# A nanobody against a bacterial plasmid stabilization protein

The binder covers a surface of this bacterial plasmid stabilization protein formed by the N-terminal strand and neighboring helices, where hydrophobic and charged side chains mingle. The structures and binding changes described here come from a predictive model and are not measurements.

Target sequence: MLYKIVLTRVAEKEYGYLFKHNRPIFERVKKALHSIALDPYQGKPLKLKLKGKWSYRVGMYRIIYSIDNNILTVFILDIGHRREVYR

Starting nanobody: QVQLQESGGGLVQAGGSLRLSCAASGTDLSLNINGWYRQAPGKERELVASIASNGRTNYADSVKGRFTISRDNAKNTVYLQMNSLKPEDTAVYYCAVLEFSDGPRFRQKFYWGQGTQVTVSS

The two are predicted to dock like this:
């Protein structure tokens, strides 16, 4: 299945930030989005407050997303560094 | 402007082989996801095979082991080698490209070829 990718406002801001300030990571995130579009279930399912969401690792970054099989769409909820560790 | 030109379809007996080609212009296939879809009469269009920018491939279960997707970057062309064809493989086959933008805003766009008919007789 090839899924449509939709970024939330939060995720789009991080995407743009990486494009402007960290092109090596931006390119890896773009490739990860390709992999997610082809098979979103290769990521890690999340638990607790994030139950029903998924994580895909890109170095020190994670792509957090949800899958809607009814419309073959993946919603990219966040692209982030491990903020809890750094705050 | 992105253009996708399919070729290689036709009539073949069950057990036979065909090789589909899709020549692209206006986009670099090596930087995007390339795929082959098919649509049989009265059915929804389905993904048959895909190849990512890093070369990773994926196949529908119904064609795994019989079909092979490949890409020639120098010719900007994607292929579908179809072996051990069955009557249920009869469909219009479409080349598709999923392009992600190289920019600060995420955009994705599908481009489609016109399709090529594959008919497998029993």
């Amino acid at each position: 299945m090839l899924y449509k990718i939709v970024l939330t406002r939060v995720a789009e801001k991080e995407y743009g930030y990486l494009f402007k300030h960290n092109r090596p990571i931006f390119e890896r995130v773009k490739k990860a989005l390709h992999s997610i579009a082809l098979d979103p279930y290769q990521g890690k399912p999340l638990k607790l407050k994030l139950k029903g969401k998924w994580s895909y690792r890109v170095g020190m970054y994670r792509i957090i997303y949800s899958i809607d099989n009814n419309i073959l769409t993946v919603f990219i909820l966040d692209i982030g560094h491990r903020r809890e560790v750094y705050r | 402007q992105v253009q996708l030109q399919e070729s290689g379809g036709g009539l073949v007996q069950a057990g036979g082989s065909l090789r589909l080609s899709c020549a692209a212009s206006g986009t670099d296939l090596s930087l995007n996801i390339n795929g082959w879809y098919r649509q049989a009469p009265g059915k929804e269009r389905e993904l048959v095979a895909s190849i990512a920018s890093n070369g990773r491939t994926n196949y529908a279960d119904s064609v795994k082991g019989r079909f092979t997707i490949s890409r020639d970057n120098a010719k900007n062309t994607v292929y579908l080698q179809m072996n051990s064809l069955k009557p249920e493989d009869t469909a219009v086959y479409y080349c598709a490209v999923l392009e992600f933008s190289d920019g600060p805003r995420f955009r994705q766009k599908f481009y489609w070829g016109q399709g090529t008919q594959v008919t497998v007789s029993s």

Residues are numbered sequentially along each chain, without an antibody numbering scheme. The starting nanobody is the first lead.

## 1. G103V

Gly103, in the binder's CDR3, only grazes target Tyr15, Phe19 and Phe26. How does valine fare beside these rings?

Predicted binding is reduced, and the variant is dropped. The model finds no reliable pose, perhaps because a branched side chain strains this part of the loop.

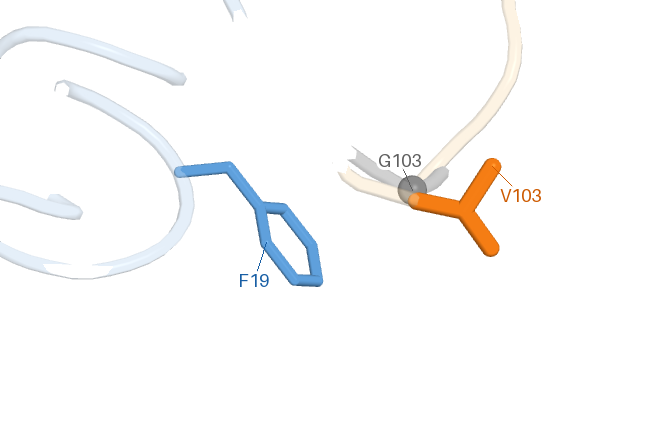
G103V beside target Phe19, with the old side chain gray, the new one orange and the target's residues blue. Each close-up shows one of several predicted models, with close polar atoms joined by dashes; only those that persist from model to model count as bonds in the text.

## 2. N32E + G103N + F106Y

Binder Asn32 brushes target His34, Gly103 skims the aromatic patch, and Phe106 rests on target Ile5, Leu7, Tyr15 and Leu33. What follows when all three become more polar?

The variant is far less likely to bind, by the model, and is discarded. Its placement is uncertain; burying polar groups against hydrophobic surface may be the cost.

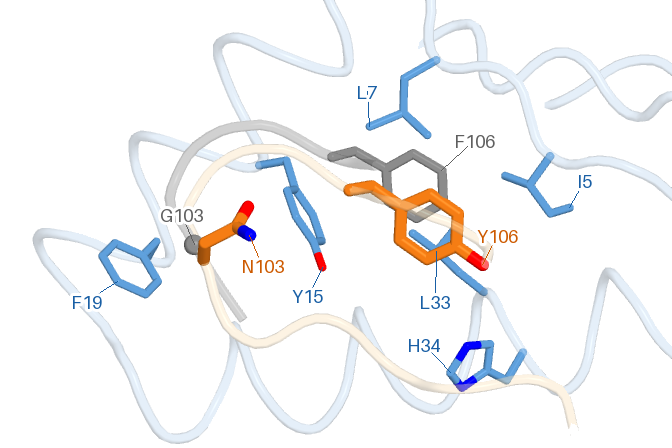
F106Y and G103N with target Ile5, Leu7, Tyr15, Phe19, Leu33 and His34.

## 3. I33Q + F100Q + G103L

The binder's Ile33 lies against target His34 and Leu38, and its Phe100 against target Leu33 and His34. What do two glutamines do, with leucine at the lightly touching position 103?

Predicted affinity falls sharply, so the lead stands. No dependable pose emerges. Losing two hydrophobic side chains could explain this, though Leu103 may contribute.

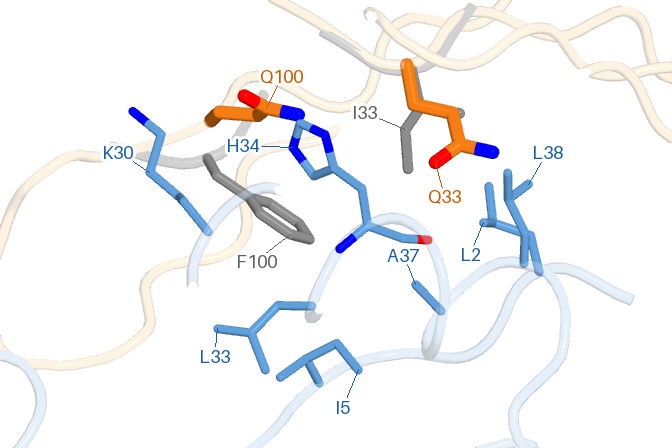
I33Q and F100Q, overlaid on the earlier pose, near target Leu33, His34 and Leu38.

## 4. R56Y + F100W + F106L

Binder Arg56, in CDR2, hardly reaches target Gln42, while Phe100 and Phe106 flank target Leu33. What comes of redistributing the binder's aromatic rings?

Predicted binding is improved, and all three substitutions enter the current lead. Tyr56 lies on target Leu38, Asp39 and Gln42 and hydrogen-bonds to Asp39. Trp100 adds target Ile5 and Lys30 to its predecessor's contacts, while Leu106 keeps only Ile5 and Tyr15. Broader coverage plausibly helps, but no single substitution can be credited.

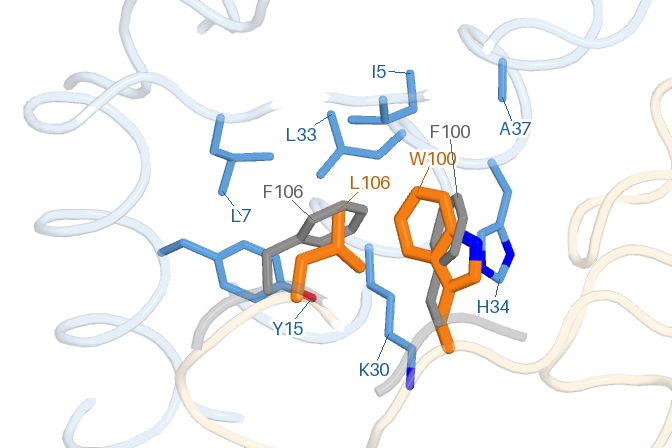
F100W and F106L among target Ile5, Leu7, Tyr15, Lys30, Leu33 and His34.

## 5. G103P

Binder Gly103 still makes only glancing contact with target Tyr15, Phe19 and Phe26. What does proline do here?

Predicted affinity rises sharply, and Pro103 is carried forward. Its ring nestles against all three aromatics and target Gly16. Binder Asp102 now leans on target Phe19, giving up a salt bridge to Arg23 but escaping the like charge of Glu27. Since valine fared poorly, proline's compact shape and backbone restraint probably matter more than hydrophobicity alone.

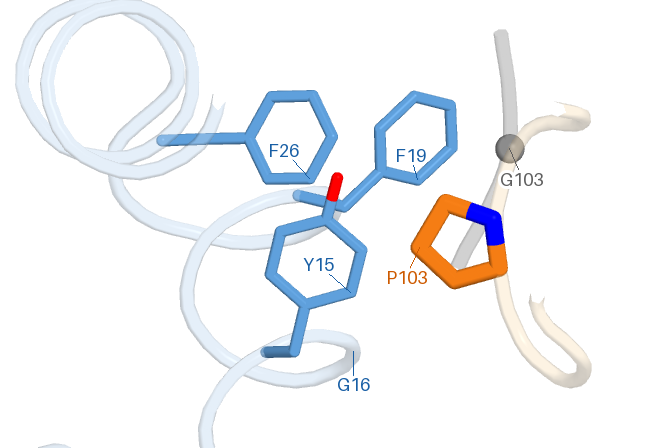
G103P with target Tyr15, Gly16, Phe19 and Phe26.

## 6. I51V + Y56K + W100S + Q108I

Binder Ile51 grazes target Leu38, Tyr56 and Trp100 cover broad patches, and Gln108 hydrogen-bonds to the backbone of target Ile5. How does replacing all four turn out?

The combination is computed to be highly unfavorable and is set aside. It has no trustworthy pose, possibly because two large rings and a hydrogen-bonding amide disappear together.

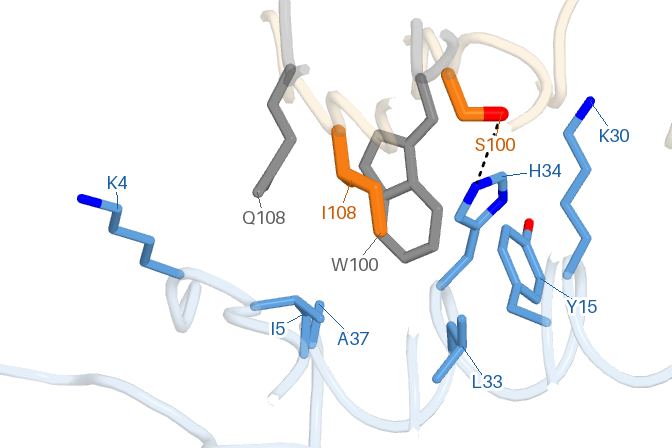
W100S and Q108I near target Lys4, Ile5, Lys30, Leu33 and His34.

## 7. I33N + N58A + R105S

Binder Ile33 contacts target Leu2, His34 and Leu38; Asn58 touches Leu38 and hydrogen-bonds to its backbone; Arg105 barely meets target Glu12. What is the effect of this trio?

The variant is predicted to bind worse and is not kept. Asn33 gains a hydrogen bond to the target's His34 backbone but leaves Leu2, and Ala58 loses its predecessor's bond. Ser105 stays marginal, though removing a positive charge near Glu12 could matter.

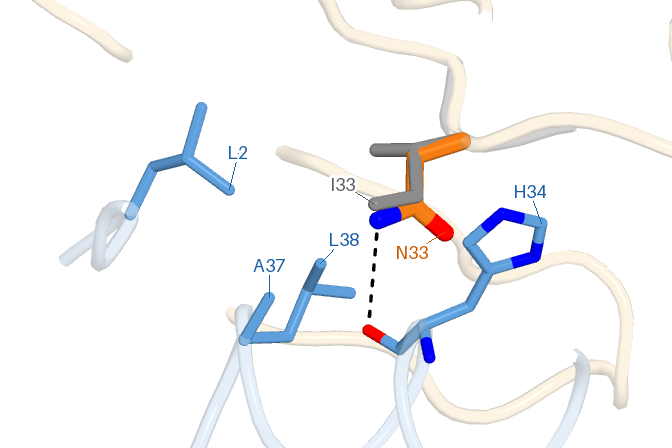
I33N with target Leu2, His34, Ala37 and Leu38.

## 8. L98Y

Binder Leu98, in CDR3, scarcely touches target Leu2. How does a larger, aromatic side chain fare?

Predicted affinity falls, leaving the current lead in place. Tyr98 does settle on target Leu2, but the binder's framework Leu47 loses that same residue. The ring may displace an existing contact.

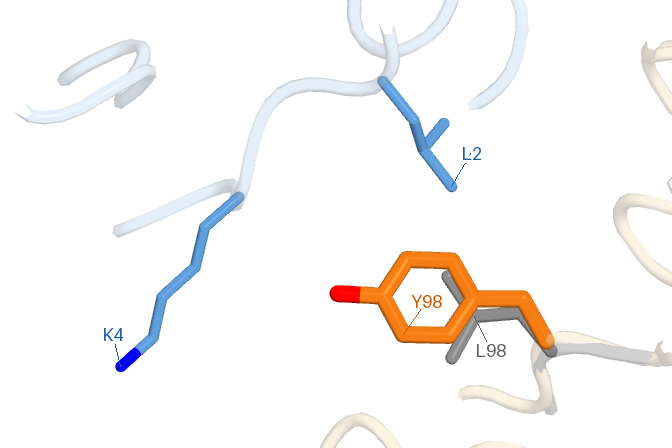
L98Y beside target Leu2 and Lys4.

## 9. I33N + N58A + L98V + F110Y

Binder Ile33 and Asn58 both contact target Leu38, while Leu98 grazes target Leu2 and Phe110 rests on it. What happens when the earlier pair at 33 and 58 has these new partners?

This variant is more likely to bind, by the model, and becomes the current lead. Asn33 again bonds to the target's His34 backbone, Ala58 meets Leu38, Tyr110 holds Leu2, and Val98 stays peripheral. Binder Ala52, Ser53 and Gln108 gain contacts with target Ser35, His34 and Ile5, respectively. The contrast with variant 7 could reflect keeping Arg105, adding Val98 and Tyr110, or both.

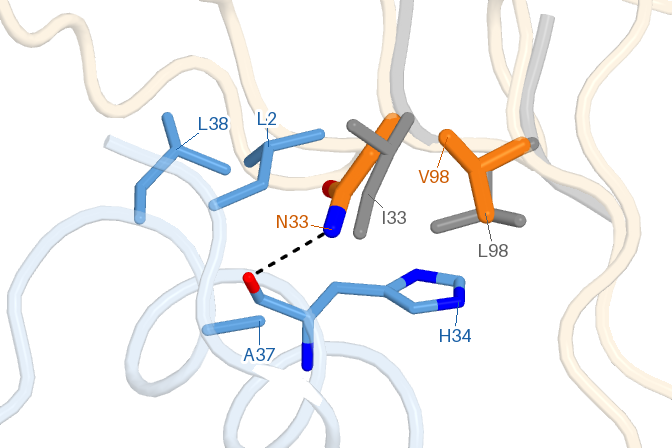
I33N and L98V with target Leu2, His34, Ala37 and Leu38.

## 10. N33R + D102E + P103V + R105K

Binder Asn33 bonds to target His34, Asp102 and Pro103 share target Phe19, and Arg105 skims target Glu12. What do these four replacements bring?

Predicted binding is greatly reduced, with no credible pose, and none is kept. Losing proline is a likely cause, and arginine may crowd position 33.

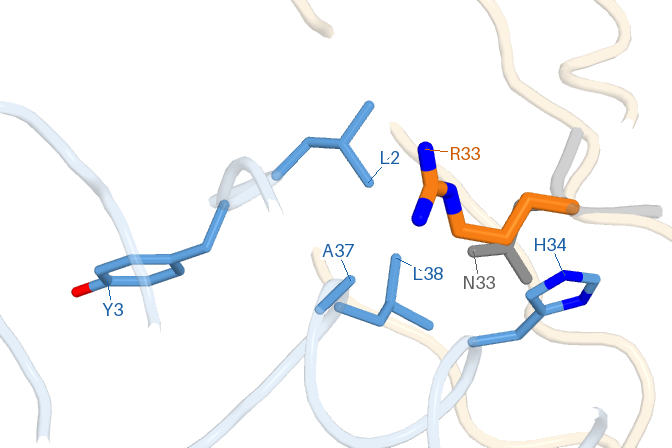
N33R near target Leu2, Tyr3, His34, Ala37 and Leu38.

## 11. N33I + Y56R + V98L + P103G

Binder Asn33 and Tyr56 hydrogen-bond to target His34 and Asp39, Val98 brushes target Leu2, and Pro103 sits in the aromatic patch. What if all four revert to their starting residues?

The variant is predicted to bind far worse and is abandoned. Arg56 forms a salt bridge with target Asp39 and Ile33 regains Leu2, but the His34 backbone bond goes and Gly103 barely reaches the aromatics. The new ion pair apparently cannot offset the losses.

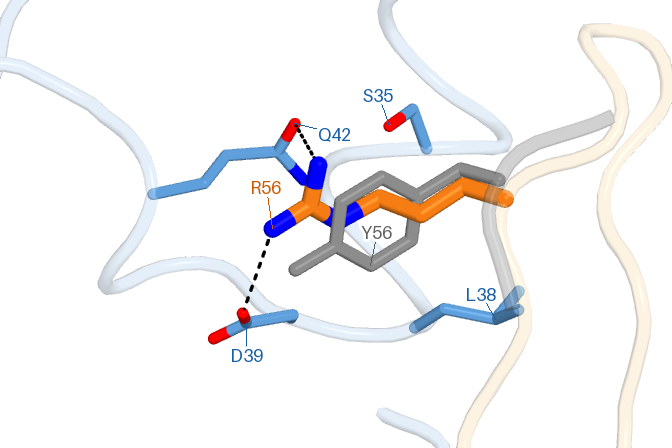
Y56R with target Ser35, Leu38, Asp39 and Gln42.

## 12. Y56N

Binder Tyr56 covers target Ser35, Leu38, Asp39 and Gln42, hydrogen-bonding to Asp39. How does a small amide compare?

Predicted binding is essentially unchanged, and the current lead keeps tyrosine. Asn56 hydrogen-bonds to target Ser35 and Gln42, which may compensate for the lost packing at this polar edge.

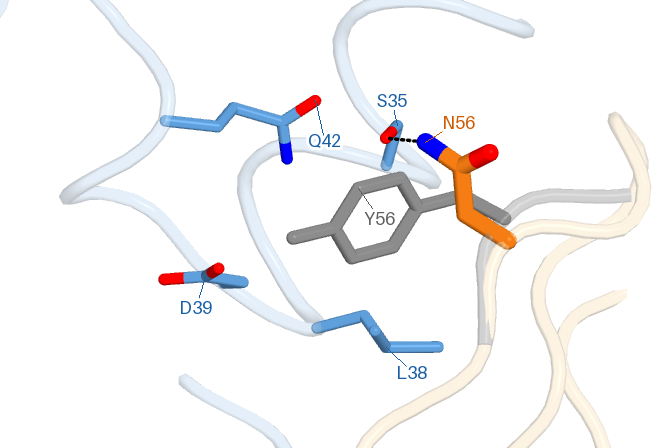
Y56N with target Ser35, Leu38, Asp39 and Gln42.

## 13. P103G

Binder Pro103 contacts target Tyr15, Gly16, Phe19 and Phe26. What does restoring glycine alone do?

Predicted affinity falls steeply, so proline stays. Gly103 only skims the rings, and binder Asp102 returns to target Arg23 and Glu27. Mirroring variant 5, this suggests that proline both fills the patch and positions the loop.

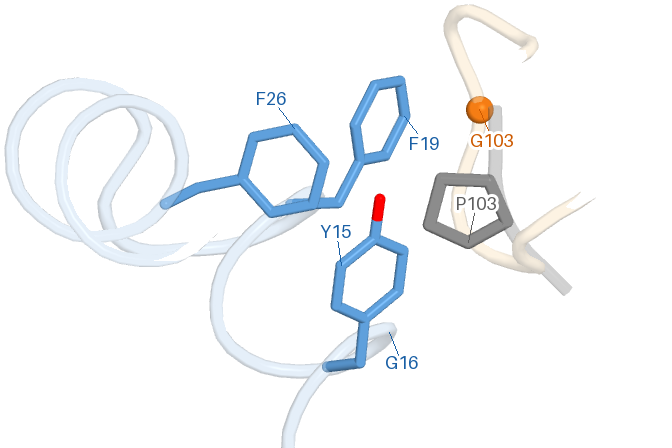
P103G with target Tyr15, Gly16, Phe19 and Phe26.

## 14. S50M + P103M + P104E + R105N

Binder Ser50 touches target Leu38, Pro103 occupies the aromatic patch, and Pro104 and Arg105 graze target Glu12. What results from rewriting this CDR3 stretch along with position 50?

The set is computed to be strongly unfavorable and is rejected. The pose is unresolved; removing both prolines may loosen the loop, and Glu104 could repel target Glu12.

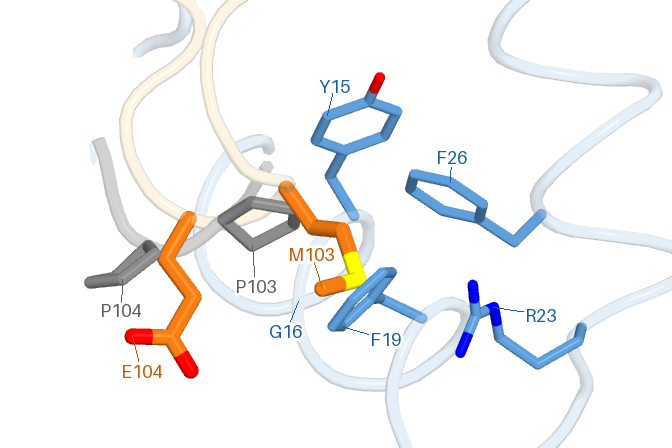
P103M and P104E, overlaid on the earlier pose, near target Tyr15, Gly16, Phe19, Arg23 and Phe26.

## 15. S50R + N54G + L106Y

Binder Ser50 abuts target Leu38, Asn54 lightly touches the target around Lys31 and Ser35, and Leu106 now rests on target Ile5 and Leu7. How do two larger residues and a glycine fare?

Predicted binding is much reduced, and the current lead holds. No convincing pose forms. Arginine or tyrosine may suit these hydrophobic spots poorly, but neither is tested alone.

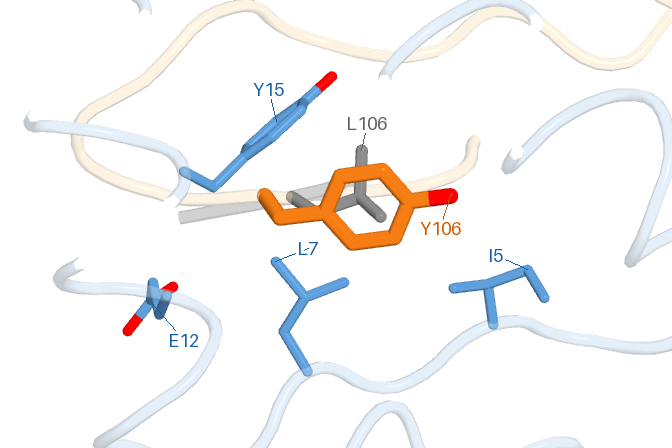
L106Y with target Ile5, Leu7, Glu12 and Tyr15.

## 16. S53H

Binder Ser53, in CDR2, sits against target His34 and hydrogen-bonds to it. What does histidine do in its place?

The variant is much less likely to bind, by the model, and serine is retained. This one substitution leaves the pose in doubt, suggesting that the ring is too large for such a close approach.

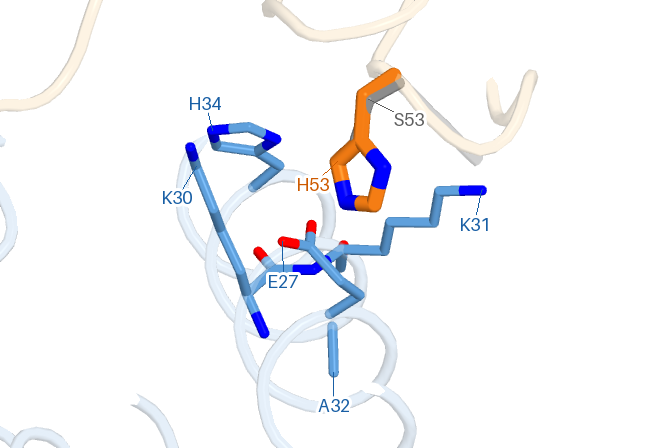
S53H, overlaid on the earlier pose, near target Glu27, Lys30, Lys31 and His34.

## 17. N33D + A52G + V98L + D102E

Binder Asn33 and Ala52 both contact target His34 and Leu38, Val98 grazes target Leu2, and Asp102 leans on target Phe19. What do four modest changes in shape and charge add up to?

Predicted affinity drops greatly, and the variant is left behind. Asp33 hydrogen-bonds to target His34, though no longer to its backbone, and Leu98 reaches Leu2. Gly52 loses nearly all its packing, Glu102 finds no steady partner, and Pro103 slips off target Tyr15. Several small losses may accumulate.

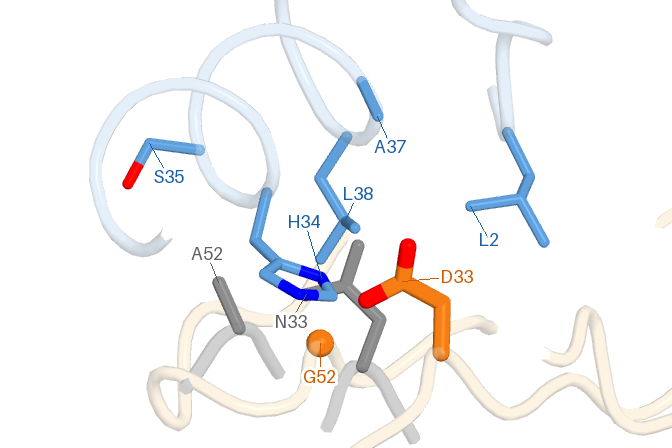
N33D and A52G with target Leu2, His34, Ser35, Ala37 and Leu38.

## The resulting design

The best design is variant 9, carrying I33N + R56Y + N58A + L98V + F100W + G103P + F106L + F110Y. It is predicted to bind far better than the starting nanobody, with a confidently modelled interface.

Final sequence: QVQLQESGGGLVQAGGSLRLSCAASGTDLSLNNNGWYRQAPGKERELVASIASNGYTAYADSVKGRFTISRDNAKNTVYLQMNSLKPEDTAVYYCAVVEWSDPPRLRQKYYWGQGTQVTVSS

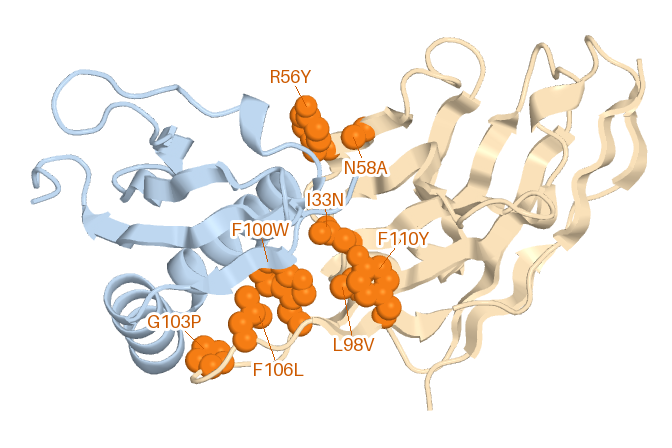
The final complex, with the target pale blue, the binder pale orange and the side chains that differ from the start as orange spheres.

The predictions most clearly favor proline at binder position 103, against target Tyr15, Gly16, Phe19 and Phe26. Around target His34 and Leu38, they favor a small hydrogen-bonding residue at 53 and, less certainly, asparagine at 33 and compact side chains at 50, 52 and 58. Binder position 56 accepts tyrosine or asparagine.

Evidence from combined substitutions points to a large aromatic at binder position 100, spanning target Ile5, Lys30, Leu33 and His34. Along the target's N-terminal stretch, the favored design places a nonpolar residue at 106 on Ile5 and Leu7, glutamine at 108 on the Ile5 backbone, and an aromatic at 110 on Leu2.

The predictions argue against glycine or valine at binder position 103, histidine at 53 and tyrosine at 98, and more tentatively against tyrosine at 106 or small and polar replacements at 100.